# Substitutions in a minibinder against YobS

YobS is an uncharacterized helix-turn-helix transcriptional regulator from Bacillus subtilis. Its site was a largely helical surface with adjoining loops, mixing nonpolar side chains with polar and positively charged ones.

Target sequence: MSPRIGLTQKMIVDAAAEIADQEGVNGVSLAALSKKMNVRPPSLYNHINGLQAIRAELAVRGLTKLFDQMADSVTERKGDSAMLSLAHAYVDFAIENPGYYEAALLKVHDKRTEIVSDQIVCLVTKLLIENGYASEKTAIHATRGLRSLLHGFTVLIAKEAFEREEDILESLSFSIRTFLSGLLINNKNIM

Starting binder, 65 residues: GLEEVLAELRDFRARIAAAERAKAENPGDPEAVRNAEEDIENYRGTVEWLEGEKAEEIEEIRRNQ

Co-folded model of the target and the binder:
Amino acid sequence: MSPRIGLTQKMIVDAAAEIADQEGVNGVSLAALSKKMNVRPPSLYNHINGLQAIRAELAVRGLTKLFDQMADSVTERKGDSAMLSLAHAYVDFAIENPGYYEAALLKVHDKRTEIVSDQIVCLVTKLLIENGYASEKTAIHATRGLRSLLHGFTVLIAKEAFEREEDILESLSFSIRTFLSGLLINNKNIM
Amino acid sequence: GLEEVLAELRDFRARIAAAERAKAENPGDPEAVRNAEEDIENYRGTVEWLEGEKAEEIEEIRRNQ
């Protein structure tokens, strides 16, 4: 694409996401962007206010894409089916979009990330309560446990740490079902 | 052209000076210092690129005379 056609913030953030997917978020530099986009370095500064602004945009996009995929995955589903669908959607997103997933985990000072993060938490806690896995008192703890499990699978898959022949997605489903069973037991005991 | 490149050089050199001041004014804020150091590094890279462009513009003018 010729830089004389009209450089936009969207194009810069898109290029940054591609760099992040290949080299990680720390590979996103203004020099790397200028080279990838074939633009004069000063031209980037007409559209962005430094690398922190780019990282914030990546984080917002990553969280929004993650939320959308999780929400879509549970449409018209209930119980274990909803939770398994959500878990697989999370891992699929992270594997397919490693740059956006890494960016979604960044601590950035941008209220938009707080809003979308709250939406994700609300989606998961609502599902856990509505399907009998948690109460309002325990839903946050259950959500943290689930997120930790999904993140662990994501990181280990990305690092190719699961070397044995057993199907990784079967292991994920097994772990989620086991976690949900434990939640049901705990929720009955609290009642 | 050359006039545009010279204006851009002045602008990015001013940005470096401003970031150096921000770093000096916030020594107890490690995040602010890291951000300023990153900005300075990127602005210096931009200045270096612009100096190359300036040299090319000057050479082109000399070749056409």

The binder met the target mainly through its second helix, with help from the first. Each step altered the best design so far, called the template. All structures and binding outcomes here came from computation, not experiment.

## Step 1: E20Q

Binder Glu20, in helix 1, had no stable target contact. The predicted verdict on E20Q was neutral, and the template stayed. Gln20 made no contact either, so the charge removed probably mattered little to the interface.

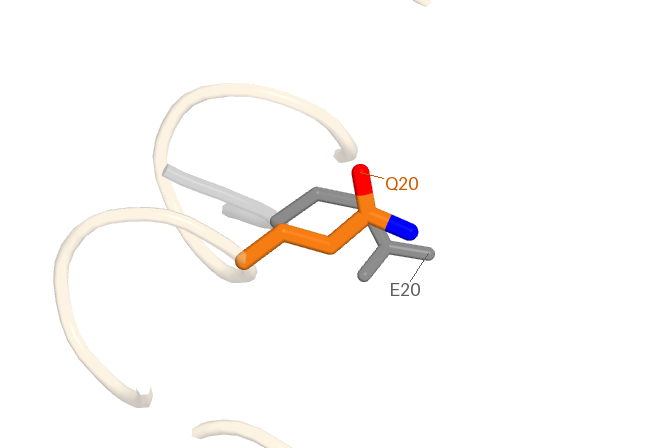
E20Q, with the old side chain gray and the new one orange; target residues, blue in other close-ups, are too distant to appear. The close-ups each come from a single predicted structure, whose polar contacts are dashed; the text goes by what most predictions agree on, which may be fewer bonds.

## Step 2: N42A/T46V

In helix 2, binder Asn42 touched target Leu30, and Thr46 touched target Pro41 and Pro42. With N42A/T46V, the binder was predicted to perform like the template, which was retained. Ala42 met target Leu51, and Val46 met Leu30, Pro42 and Tyr45. Contacts lost elsewhere may have offset this nonpolar packing.

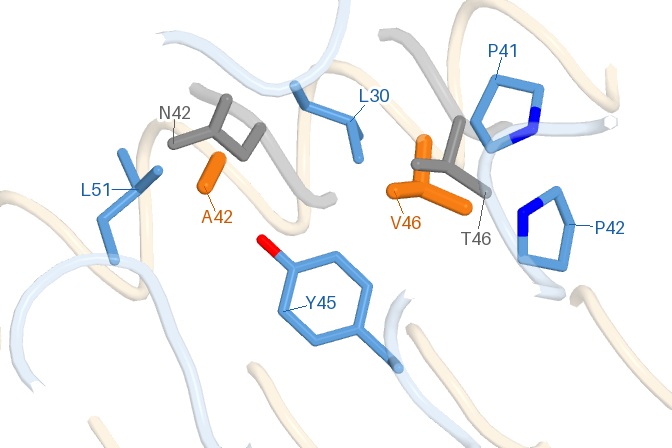
N42A/T46V with target Leu30, Pro41, Pro42, Tyr45 and Leu51.

## Step 3: F12L/E31Q

Binder Phe12, in helix 1, rested against target Pro42 and Tyr45, while Glu31, in helix 2, hydrogen-bonded to target His109. For F12L/E31Q, the computed binding verdict was strongly unfavorable, and the pair was dropped. The binder could no longer be placed reliably. Losing the aromatic ring was a plausible cause, but neither substitution was tested alone.

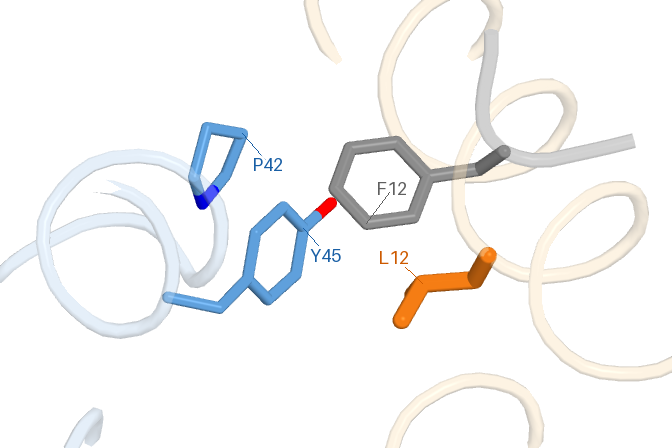
F12L with target Pro42 and Tyr45.

## Step 4: E31Y

Binder Glu31 lay against target His109 and hydrogen-bonded to it. E31Y slightly improved modelled target engagement and entered the template. Tyr31 kept the packing without the hydrogen bond, perhaps because its ring offered histidine a broader surface.

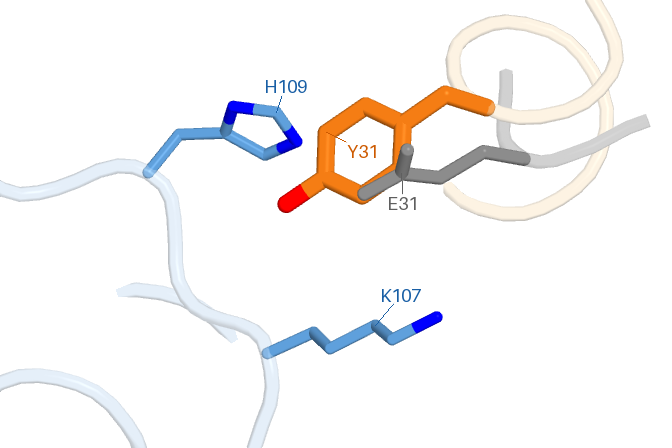
E31Y with target Lys107 and His109.

## Step 5: D39L

Binder Asp39, in helix 2, had no consistent target partner. I'd call D39L neutral for predicted binding, and it was not kept. Leu39 only grazed target Asn49 and Gly50, probably burying too little surface to matter.

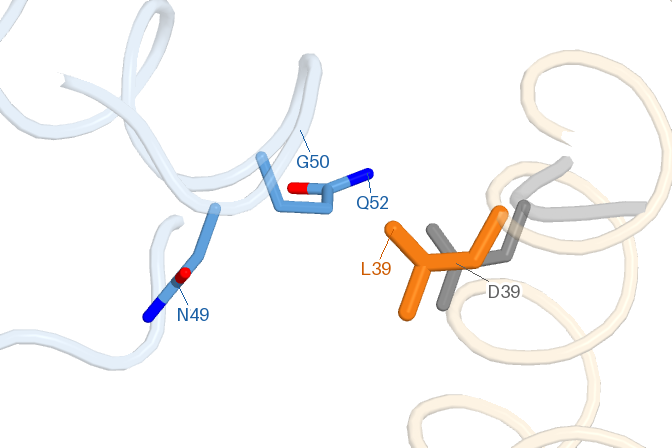
D39L with target Asn49, Gly50 and Gln52.

## Step 6: Y31E/N42D

Binder Tyr31 touched target His109, and Asn42 touched target Leu30. The computed verdict on Y31E/N42D was neutral, leaving the template unchanged. Glu31 regained its hydrogen bond and Asp42 still met Leu30, while binder Glu53 lost its salt bridge to target Arg40. Adding charge at position 42 without adding length seemed to offer little.

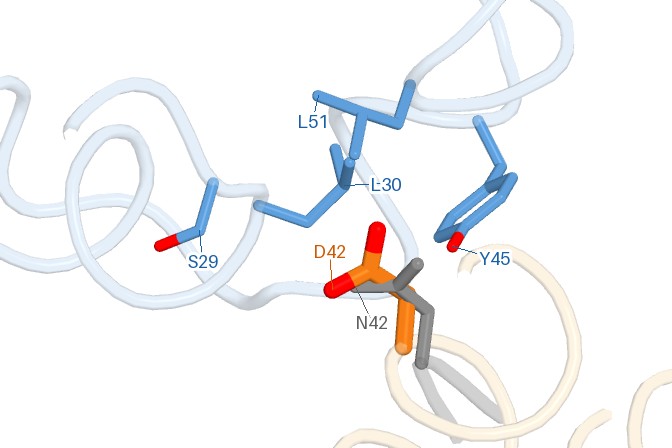
N42D with target Ser29, Leu30, Tyr45 and Leu51.

## Step 7: W49E

Binder Trp49, in helix 2, covered target Arg40, Pro41 and Pro42. With W49E, the binder was predicted to underperform the template, so tryptophan stayed. No reliable bound arrangement emerged. Although glutamate can pair with arginine, it probably could not replace a broad ring lying over two prolines.

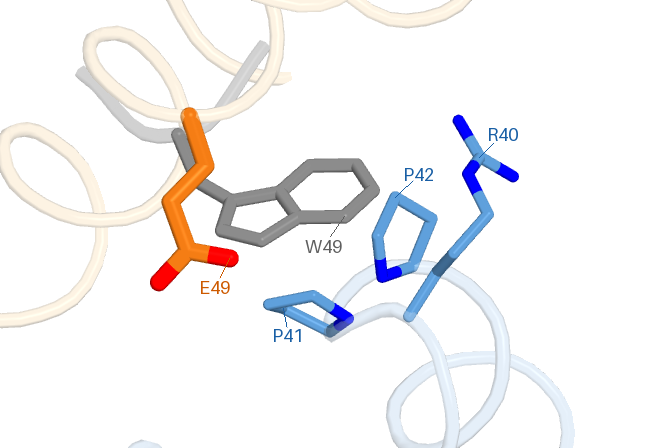
W49E with target Arg40, Pro41 and Pro42.

## Step 8: E38F/W49Y

Binder Glu38, in helix 2, touched target Leu51 and formed a salt bridge with Arg55; binder Trp49 spanned target Arg40 through Pro42. For E38F/W49Y, the predicted binding verdict was unfavorable, and both were discarded.

Phe38 met target Asn26, Leu51 and Arg55 without the salt bridge, and Tyr49 missed Pro42. Binder Tyr31, Asn42 and Tyr43 also lost their previous contacts. The missing charge pair, the smaller ring at 49, or both could have been responsible.

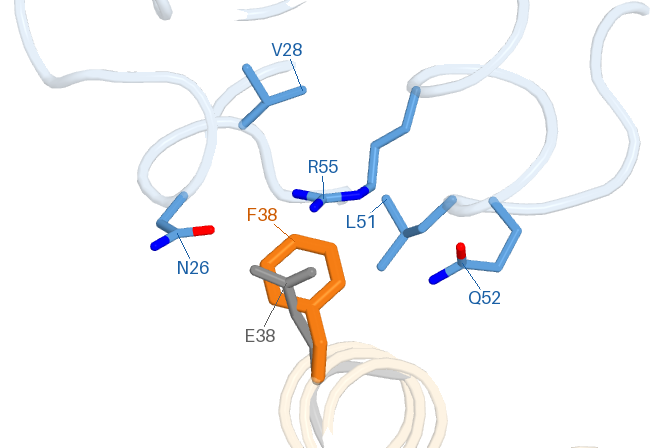
E38F, with the old binder overlaid on the new pose, beside target Asn26, Val28, Leu51, Gln52 and Arg55.

## Step 9: V5T/N42E

Binder Val5, in helix 1, brushed target Arg40, and Asn42 rested on target Leu30. V5T/N42E improved predicted engagement, and both joined the template. Thr5 had no stable contact, whereas Glu42 reached target Ser29, Leu30 and Leu51 and hydrogen-bonded to the Leu30 backbone. That longer reach was the likelier explanation, though this step did not separate the two. The gain came despite losing binder Glu53's salt bridge.

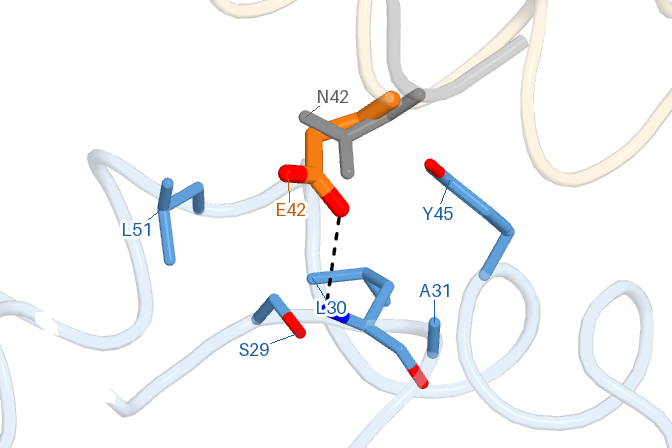
N42E with target Ser29, Leu30, Ala31, Tyr45 and Leu51.

## Step 10: R21E/Y31E

Binder Arg21, in helix 1, had no lasting target contact, while Tyr31 touched target His109. I'd call R21E/Y31E neutral for modelled binding, and the template stood. Glu21 found no partner, Glu31 hydrogen-bonded to His109, and binder Glu38 picked up target Leu51. Position 31 appeared to tolerate either kind of side chain.

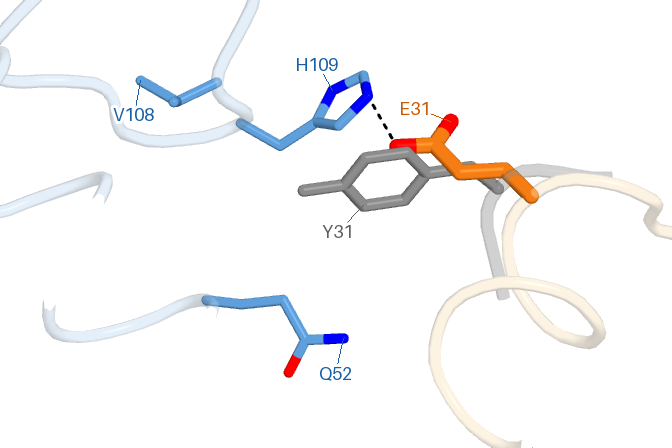
Y31E with target Gln52, Val108 and His109.

## Step 11: E4R/Y43F

Binder Glu4, in helix 1, grazed target Arg40, and Tyr43, in helix 2, lay against target Tyr45. The predicted verdict on E4R/Y43F was neutral, and the pair was not adopted. Phe43 kept the ring contact, suggesting the hydroxyl was dispensable, while Arg4 brought a like charge near Arg40. Binder Arg15 gained contact with Tyr45, and Tyr31 left target His109.

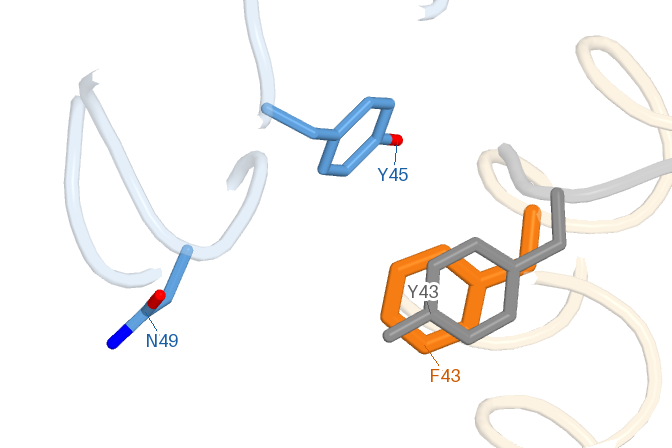
Y43F with target Tyr45 and Asn49.

## Step 12: E42D

Binder Glu42 touched target Ser29, Leu30 and Leu51 and hydrogen-bonded to the Leu30 backbone. With E42D, the binder underperformed the template in the prediction, so glutamate stayed. Asp42 still met both leucines but lost Ser29 and the hydrogen bond, and binder Tyr31 shifted from target His109 to Lys107. With charge unchanged, the shorter reach was the likely cause.

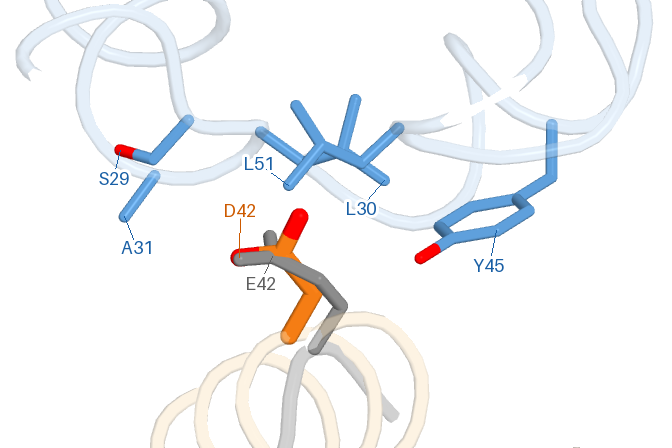
E42D with target Ser29, Leu30, Ala31, Tyr45 and Leu51.

## Step 13: E4R/D39L/Y43F/T46V

Binder Glu4 skimmed target Arg40, Asp39 had no stable partner, Tyr43 touched target Tyr45, and Thr46 touched target Pro42. E4R/D39L/Y43F/T46V greatly improved computed engagement, and all four entered the template.

Val46 contacted target Leu30, Pro42 and Tyr45, and Phe43 stayed on Tyr45. Leu39 grazed target Asn49 and Gly50, while Arg4 sat near Arg40. Binder Arg15 hydrogen-bonded to the Tyr45 backbone, and binder Glu42 traded its Leu30 hydrogen bond for one to Tyr45, also reaching Gly50.

Removing two hydroxyls may have let the binder settle better around Tyr45. Each substitution had appeared in a neutral step, so the benefit seemed to depend on context, and none could be credited alone.

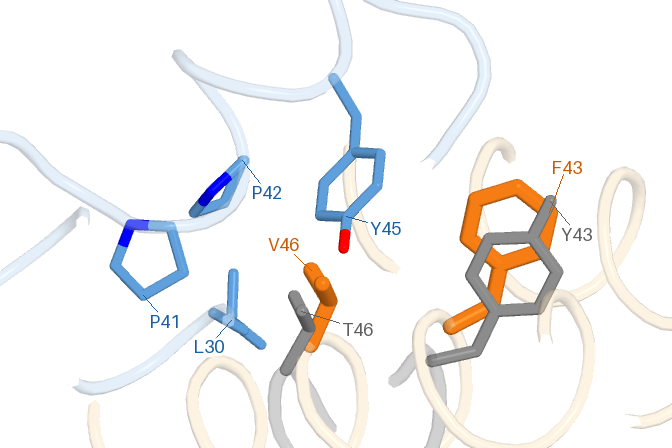
Y43F/T46V with target Leu30, Pro41, Pro42 and Tyr45.

## Step 14: A14G

Binder Ala14, in helix 1, made no stable target contact. I'd call A14G a slight loss for predicted binding, and alanine stayed. Gly14 also had no partner, but binder Tyr31 and Val46 lost target His109 and Leu30, respectively. Glycine may have loosened the helix.

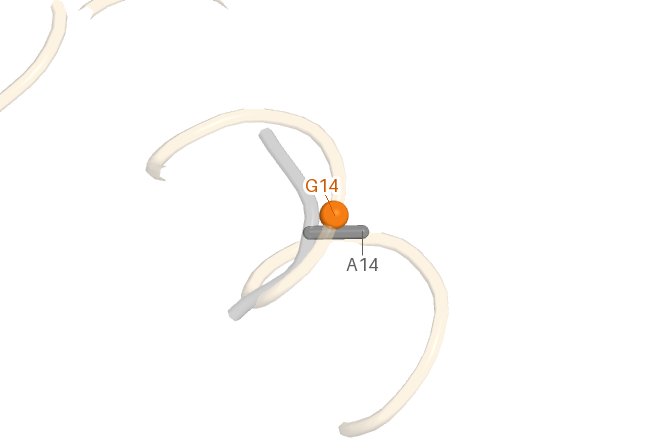
A14G, with no target residue near enough to be drawn.

## Step 15: R15M

Binder Arg15, in helix 1, hydrogen-bonded to the backbone of target Tyr45. The computed verdict on R15M was a loss, and arginine stayed. Met15 held no contact, and binder Val46 lost target Leu30. Methionine's side chain cannot donate that hydrogen bond, and contacts gained by binder Tyr31, Glu38 and Glu42 apparently did not compensate.

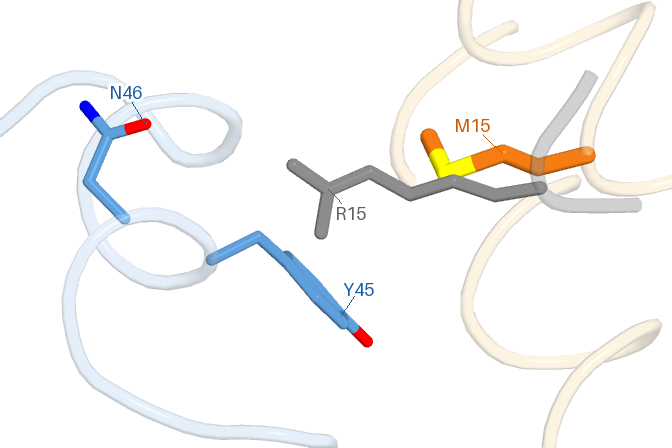
R15M with target Tyr45 and Asn46.

## The final design: E4R/V5T/E31Y/D39L/N42E/Y43F/T46V

The template from step 13 was the best overall, with a confidently modelled interface and far better predicted binding than the start.

Final sequence: GLERTLAELRDFRARIAAAERAKAENPGDPYAVRNAEELIEEFRGVVEWLEGEKAEEIEEIRRNQ

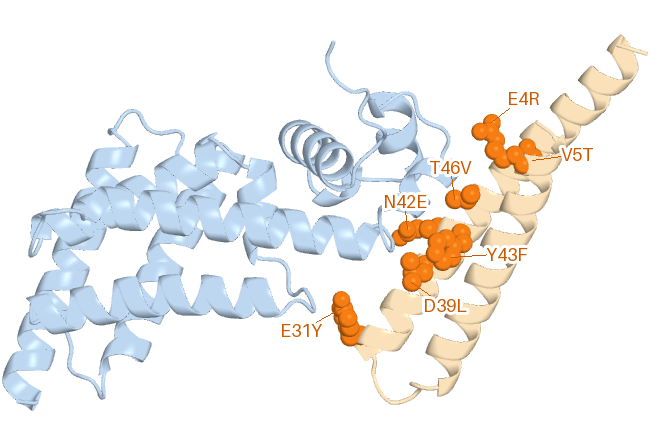
The final complex, with the target pale blue, the binder pale orange and side chains that differ from the start as orange spheres.

## What YobS wanted from a binder

The predictions favored nonpolar cover over target Leu30, Pro41, Pro42 and Tyr45. The binder supplied it with aromatic Phe12 and Phe43, compact Val46, broad Trp49 and aliphatic Leu50. Of these, only Trp49 was tested alone, and Leu50 was never varied.

Around that patch, they favored long polar side chains: arginine at binder position 15 to reach the Tyr45 backbone, and glutamate at 42, which finally hydrogen-bonded to target Tyr45 and the Leu51 backbone. Binder Glu8 and Glu38 paired with target Arg40 and Arg55, respectively, though neither contribution was isolated. Position 31 accepted glutamate or tyrosine, with a slight preference for tyrosine.

The predictions argued against shortening binder Glu42 to aspartate, replacing Trp49 with an acid, removing Arg15's hydrogen bond and, more mildly, putting glycine at helical position 14. Smaller side chains at 12 or 49 and loss of the acid at 38 also warranted caution, although that evidence came mostly from paired substitutions.